Reading an antibody interface on a Pseudomonas conjugal transfer protein

The surface covered by this antibody had two neighbouring parts: a largely nonpolar helix face with a short loop beside it, and a second loop that ran into a helix bearing charged side chains. The target was a TrbM/KikA/MpfK family conjugal transfer protein from Pseudomonas, and the binder was an Fv made of heavy-chain (HC) and light-chain (LC) variable domains.

Target sequence: MKFNRVIAGAMLAGLFALPMPSWADDPCEVTLCMWGAFNGVRPSECSSSYKKYFSIIKKKRGKIRWDQTADAREQYLSKCPTAEKDPINKIQSKFGKALG

Starting design: VH: QVQLTESGPGLVAPSQSLSITCTVSGFSLTKDHVHWVRQPPGKGLEWLVVIDKDGDKYYNSALKSRLSISKDNSKSQVFLKMNSLQTDDTAMYYCAREQKGRYWGQGTTLTVSS VL: DIELTQSPATLSVTPGDSVSLSCRASQSWLSIFHWYQQKSHESPRLLIKYISESVSGIPSRFSGSGSGTDFTLSINSVETEDFGMYFCQQSDFKDVTFGGGTKLEIK

All structures and outcomes here were computed by a structural model, so they are plausible predictions that no experiment has checked. Residues are numbered sequentially along each chain, without an antibody numbering scheme.

At the start, LC CDR1 lay against target L32, W35, V41 and P43. HC CDR2 and LC CDR3 met the target loop around P81 and T82, while LC CDR2 faced target E84, D86, P87 and K90. Each step made one mutation in the current lead, the best design up to that point, and was compared with it.

Step 1. HC K100->S, in CDR3, was predicted to be helpful and gave a new lead. Neither side chain held a lasting contact with the target. Elsewhere, LC Y50 came to rest against target W35 and lost its packing with target E84, while keeping the hydrogen bond to it. Removing a long, charged side chain may have let the loops settle differently, but no direct contact explained the gain.

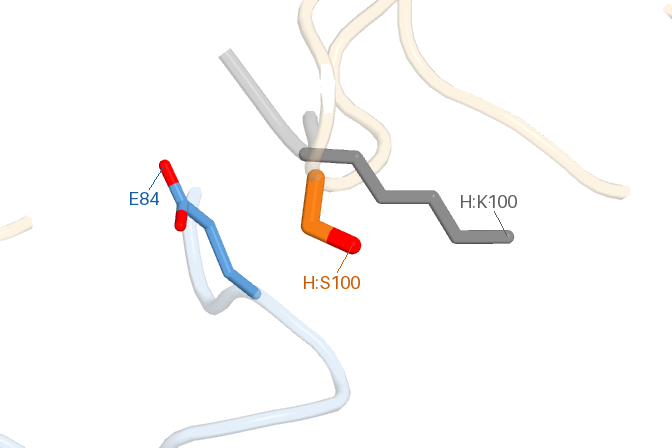
HC K100->S near target E84, with the old side chain in gray, the new one in orange and the target in blue. The close-ups each come from a single predicted structure, whose polar contacts are dashed; the text follows the consensus of the predictions, so the two can differ.

Step 2. LC K94->Q, in CDR3, was predicted to be harmless, and the lead stayed as it was. Lysine had formed a salt bridge with target D26 and touched target C28, whereas glutamine offered D26 a hydrogen bond. HC H33 also traded its contact with target T82 for a hydrogen bond to the backbone of target A83. The positive charge appeared dispensable.

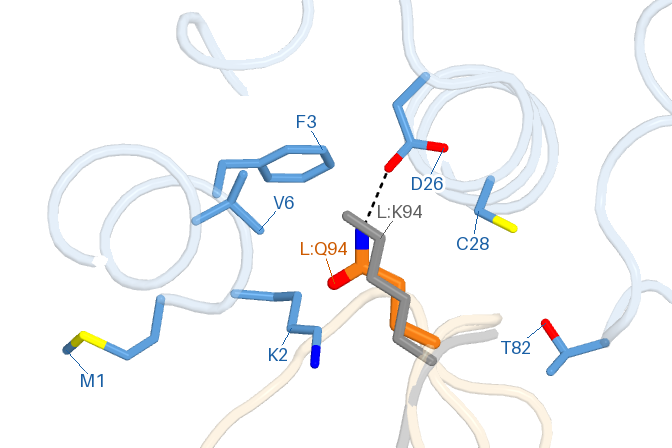
LC K94->Q with target residues including D26, C28 and T82.

Step 3. With LC D95->Y, also in CDR3, the design was about as likely to bind, by the model, and the mutation was not kept. Neither aspartate nor tyrosine engaged the target consistently. A like-charge encounter between HC E98 and target E84 disappeared, without evident benefit.

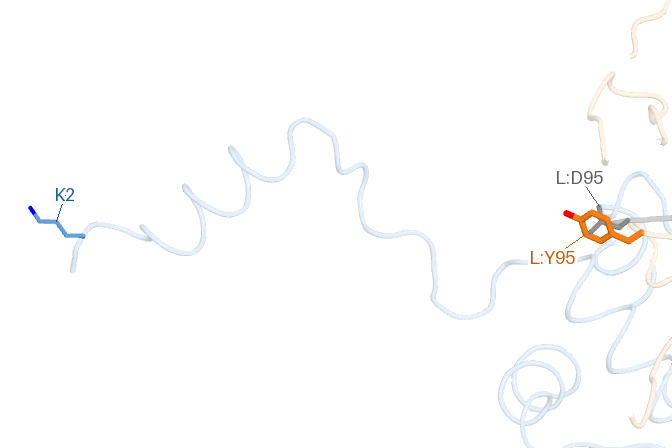
LC D95->Y beside target K2.

Step 4. LC I32->F, in CDR1, made no real difference to the prediction and was left behind. Both residues lay against target W35 and P87, and LC F93 added contacts with target C28 and C80. The tryptophan and proline rings present a nonpolar surface, which seemed to accept an aliphatic or an aromatic partner equally well.

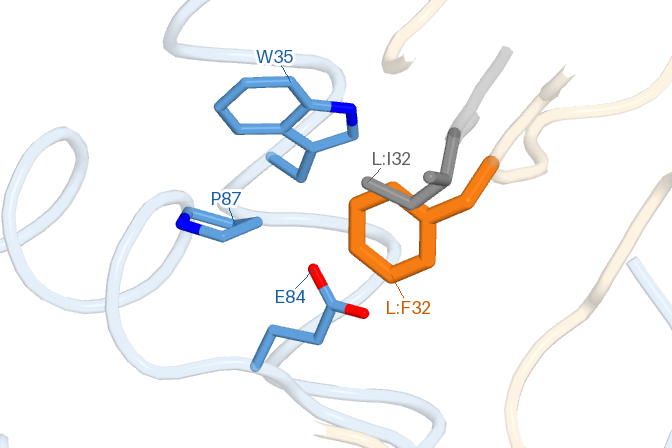
LC I32->F with target W35, E84 and P87.

Step 5. LC Y50->D, in CDR2, was predicted to be harmful and was rejected. Tyrosine had leaned against target W35, D86 and P87 and hydrogen-bonded to target E84. The variant could not be placed reliably on the target, so its contacts were unknown. Losing the ring and bringing a negative charge toward two acidic residues were both plausible causes.

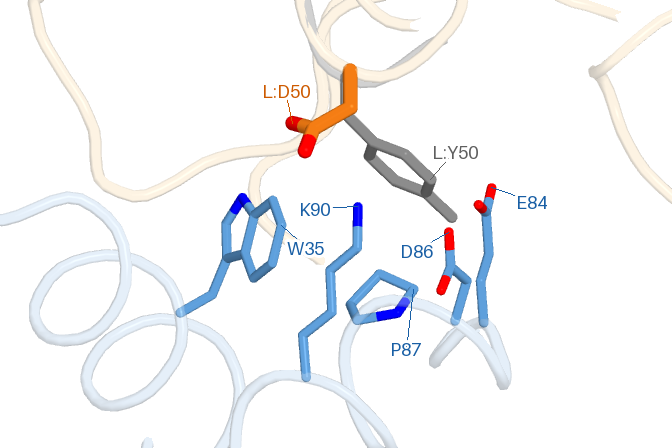
LC Y50->D, laid onto the earlier design's pose, with target W35, E84, D86, P87 and K90.

Step 6. LC K94->P left the design far less likely to bind, by the model, and was discarded. In place of the lead's arrangement, with lysine reaching target D26 and C28, no dependable binding geometry emerged. Since glutamine had been tolerated, lost charge was a poor explanation. Proline restricts the backbone and lacks an amide hydrogen, so it may have distorted the CDR3 loop that presented LC F93 to the target.

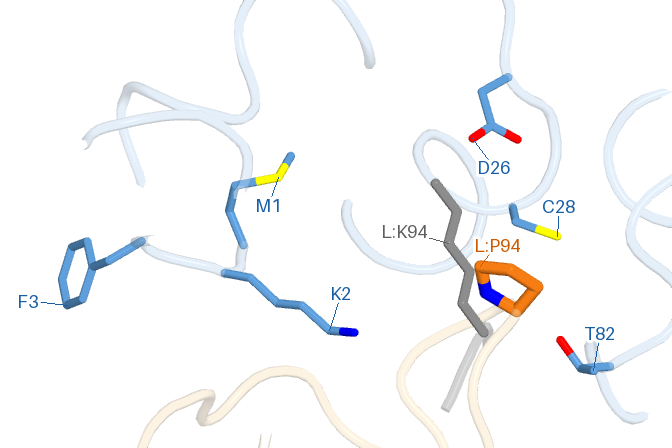
LC K94->P with target residues including D26, C28 and T82.

Step 7. HC V50->T, in CDR2, was predicted to be harmful, so valine stayed. Valine had only grazed target T82, yet the variant's position on the target became uncertain. Threonine has nearly the same shape but exchanges a methyl group for a hydroxyl, which suggested that this spot needed a nonpolar side chain.

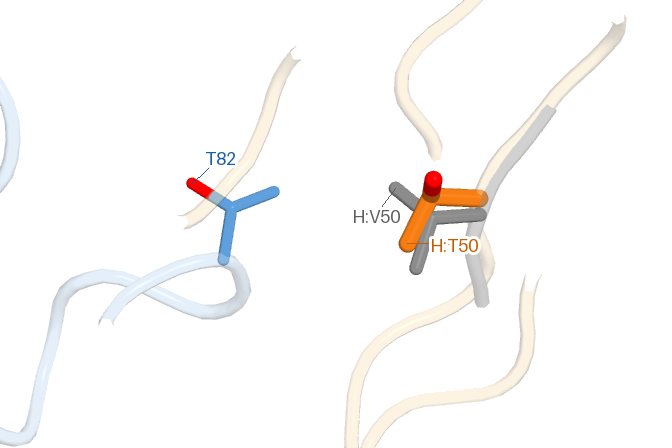
HC V50->T, laid onto the earlier design's pose, beside target T82.

Step 8. LC S91->N, in CDR3, made the design far more likely to bind, by the model, and it became the lead. Serine had made no persistent contact, but the longer asparagine hydrogen-bonded to the backbone of target T82. HC W47 came against T82, HC V50 reached target P81, and HC E98 bonded to the backbone of target K85.

There were losses too: the HC H33 contact with target T82, the LC S31 backbone bond to target W35, and the LC K94 salt bridge with target D26. An amide suits the exposed peptide groups of a loop, and a firmer hold around T82 probably outweighed what was given up.

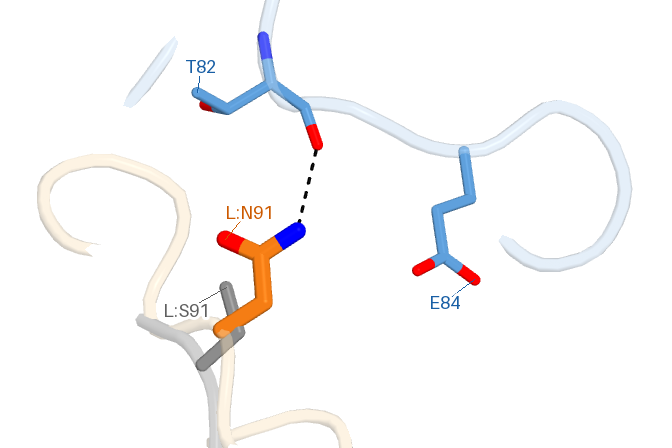
LC S91->N with target T82 and E84.

Step 9. HC S100->D was predicted to be harmless but no improvement, and serine remained. Serine had brushed target E84, while aspartate found no regular partner, although HC Q99 gained contact with target K85. The tolerance of an acid suggested that serine itself supplied little.

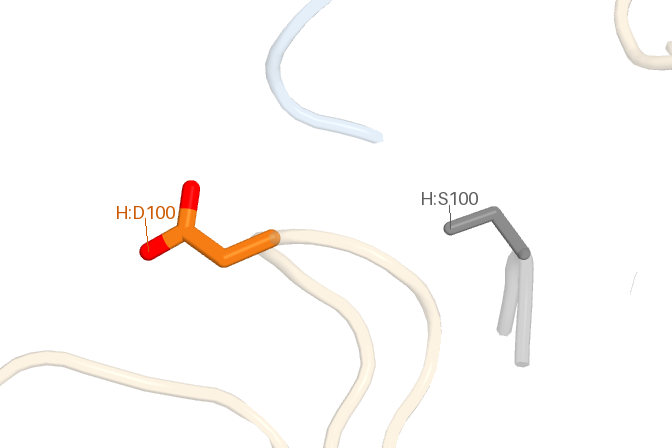
HC S100->D, with the old binder laid onto the new pose and no target residue near enough to draw.

Step 10. HC V50->M was predicted to be very harmful and was dropped. Methionine still touched target P81 and T82, as valine had. However, HC W47 lost target T82, HC E98 lost its bond to the backbone of target K85, and LC F93 lost target W35. A new salt bridge between LC K49 and target D86 did not compensate. The longer side chain probably wedged the interface out of register. Together with threonine, this pointed to a position that needed to be both compact and nonpolar.

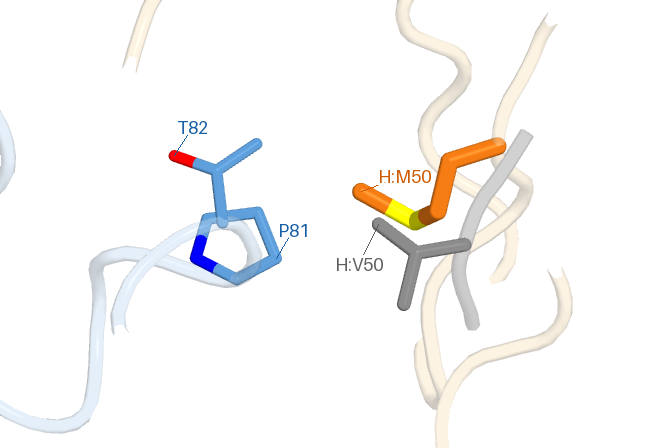
HC V50->M with target P81 and T82.

Step 11. After HC Q99->G, in CDR3, the design was no more or less likely to bind, by the model, and the lead was unchanged. Glutamine's contact with target E84 vanished, as did that of LC I32 with target W35. Neither seemed essential in this setting.

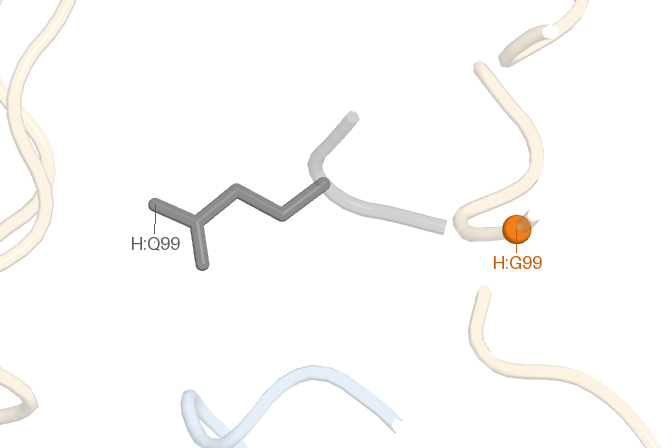
HC Q99->G, with the old binder laid onto the new pose and no target residue near enough to draw.

Step 12. HC S100->Y was likewise predicted to be harmless and was not adopted. Serine's faint contact with target E84 gave way to a ring with no stable partner. Because serine, aspartate and tyrosine fared alike, the gain in step 1 probably owed more to removing lysine than to its replacement.

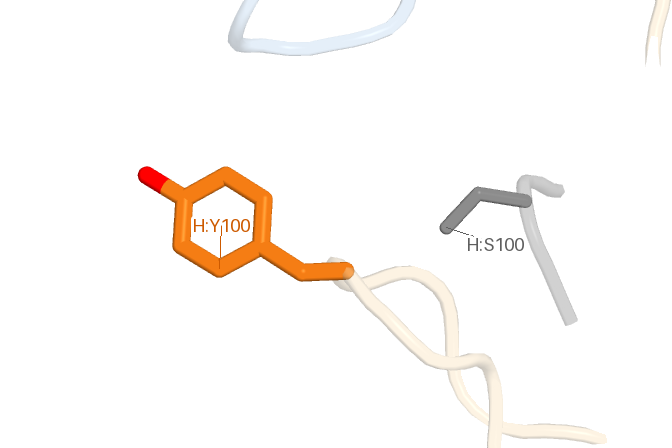
HC S100->Y, with the old binder laid onto the new pose and no target residue near enough to draw.

Step 13. LC S31->G, in CDR1, was predicted to be helpful and was carried into the lead. Both residues only skimmed target L32 and W35, and the HC E98 bond to the backbone of target K85 was lost, so the contacts did not account for the result. Glycine's wider range of backbone angles may have eased the loop against the helix.

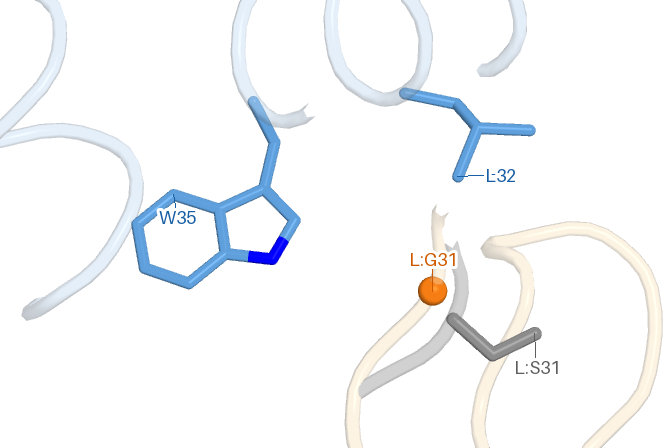
LC S31->G with target L32 and W35.

Step 14. HC Y58->I, in CDR2, had a neutral predicted effect, and tyrosine was retained. Isoleucine covered target P81 and T82 just as tyrosine had. Nonpolar bulk seemed sufficient here, with no need for the ring or its hydroxyl.

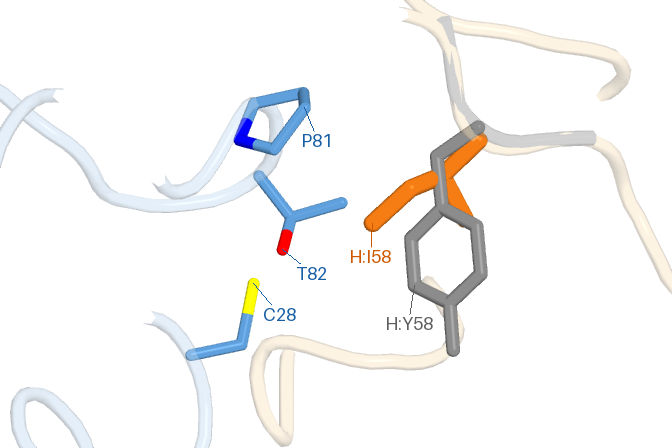
HC Y58->I, with the old binder laid onto the new pose, near target C28, P81 and T82.

Step 15. HC H33->Q, in CDR1, left the design about as likely to bind, by the model, and was not taken forward. Histidine had lightly touched target C80, P81 and A83, while glutamine hydrogen-bonded to the backbone at P81 and A83. Polar groups give up water to form such bonds, which may be why the new ones brought no net gain.

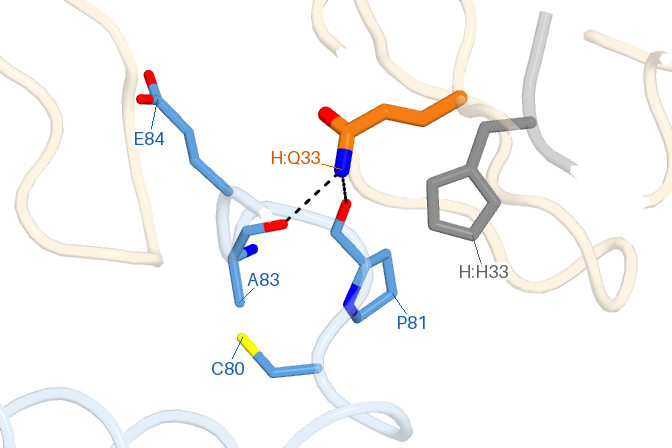
HC H33->Q with target C80, P81, A83 and E84.

Step 16. HC D52->N, in CDR2, was predicted to be harmless and did not displace the lead. Asparagine kept aspartate's contact with target P81 and added a hydrogen bond to the backbone of target S78. Neither the charge nor the extra bond appeared decisive.

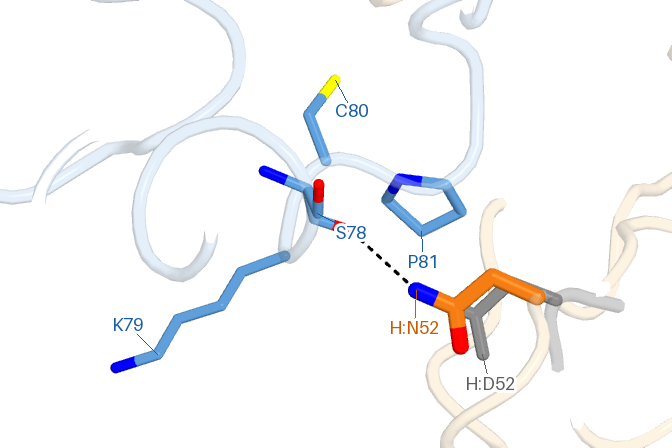
HC D52->N with target S78, K79, C80 and P81.

Step 17. HC E98->W, in CDR3, left the prediction essentially level, so glutamate stayed. It had been in marginal contact with target K85, and tryptophan found no firm contact at all. Elsewhere, HC H33 touched target P81 and bonded to its backbone, and HC Y58 bonded to target D26, without any overall advantage.

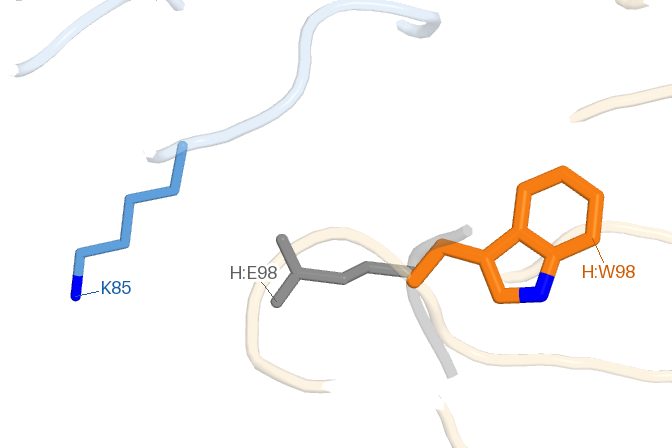
HC E98->W beside target K85.

Step 18. The charge reversal HC K53->E, in CDR2, was predicted to be harmless, with no gain to carry forward. Lysine had lacked a consistent partner, whereas glutamate formed a salt bridge with target K85, to which the HC K31 backbone also hydrogen-bonded. The charges were complementary, but a pair at the interface edge probably had to compete with water.

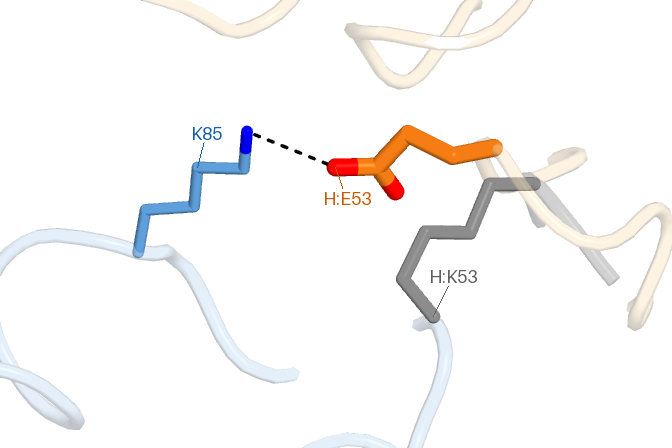
HC K53->E beside target K85.

The best design overall was the lead from step 13, carrying HC K100->S, LC S91->N and LC S31->G. By the model, it was far more likely to bind than the starting design, and its interface was predicted with confidence.

Final design: VH: QVQLTESGPGLVAPSQSLSITCTVSGFSLTKDHVHWVRQPPGKGLEWLVVIDKDGDKYYNSALKSRLSISKDNSKSQVFLKMNSLQTDDTAMYYCAREQSGRYWGQGTTLTVSS VL: DIELTQSPATLSVTPGDSVSLSCRASQSWLGIFHWYQQKSHESPRLLIKYISESVSGIPSRFSGSGSGTDFTLSINSVETEDFGMYFCQQNDFKDVTFGGGTKLEIK

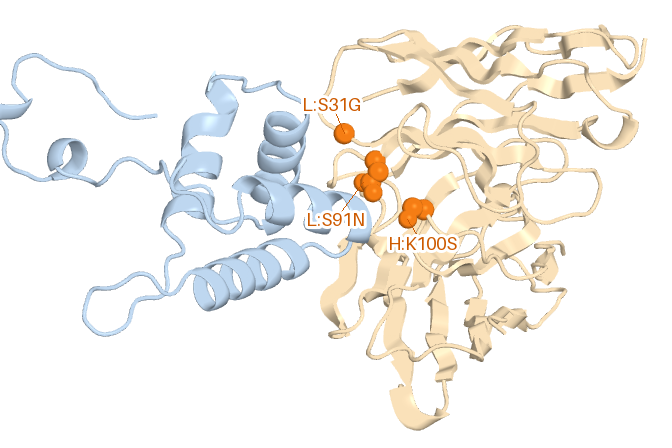
The whole final complex, with the target in pale blue, the binder in pale orange and the side chains that differ from the start as orange spheres.

The predictions favored, above all, a close grip on the target loop at P81 and T82. LC N91 and the LC F93 backbone hydrogen-bonded to T82, while HC W47, V50, D52 and Y58 enclosed this stretch. The preferred side chains were an amide at LC 91, compact nonpolar valine at HC 50, and either tyrosine or isoleucine at HC 58.

On the helix face around target L32 and W35, the predictions favored nonpolar cover from LC L30, I32 and F93, with glycine at LC 31. Phenylalanine served equally at LC 32, while LC L30 and F93 were never varied. Tyrosine was preferred at LC 50, where it lay against target D86 and P87 and joined LC H34 in hydrogen-bonding to target E84. LC E53, also untested, paired with target K90.

The model disfavored aspartate at LC 50, proline at LC 94, a polar or longer replacement for HC V50, and lysine at HC 100. Extra hydrogen bonds and a salt bridge from HC 33, 52 and 53 brought no predicted gain, so a new contact was not in itself a sign of a better binder.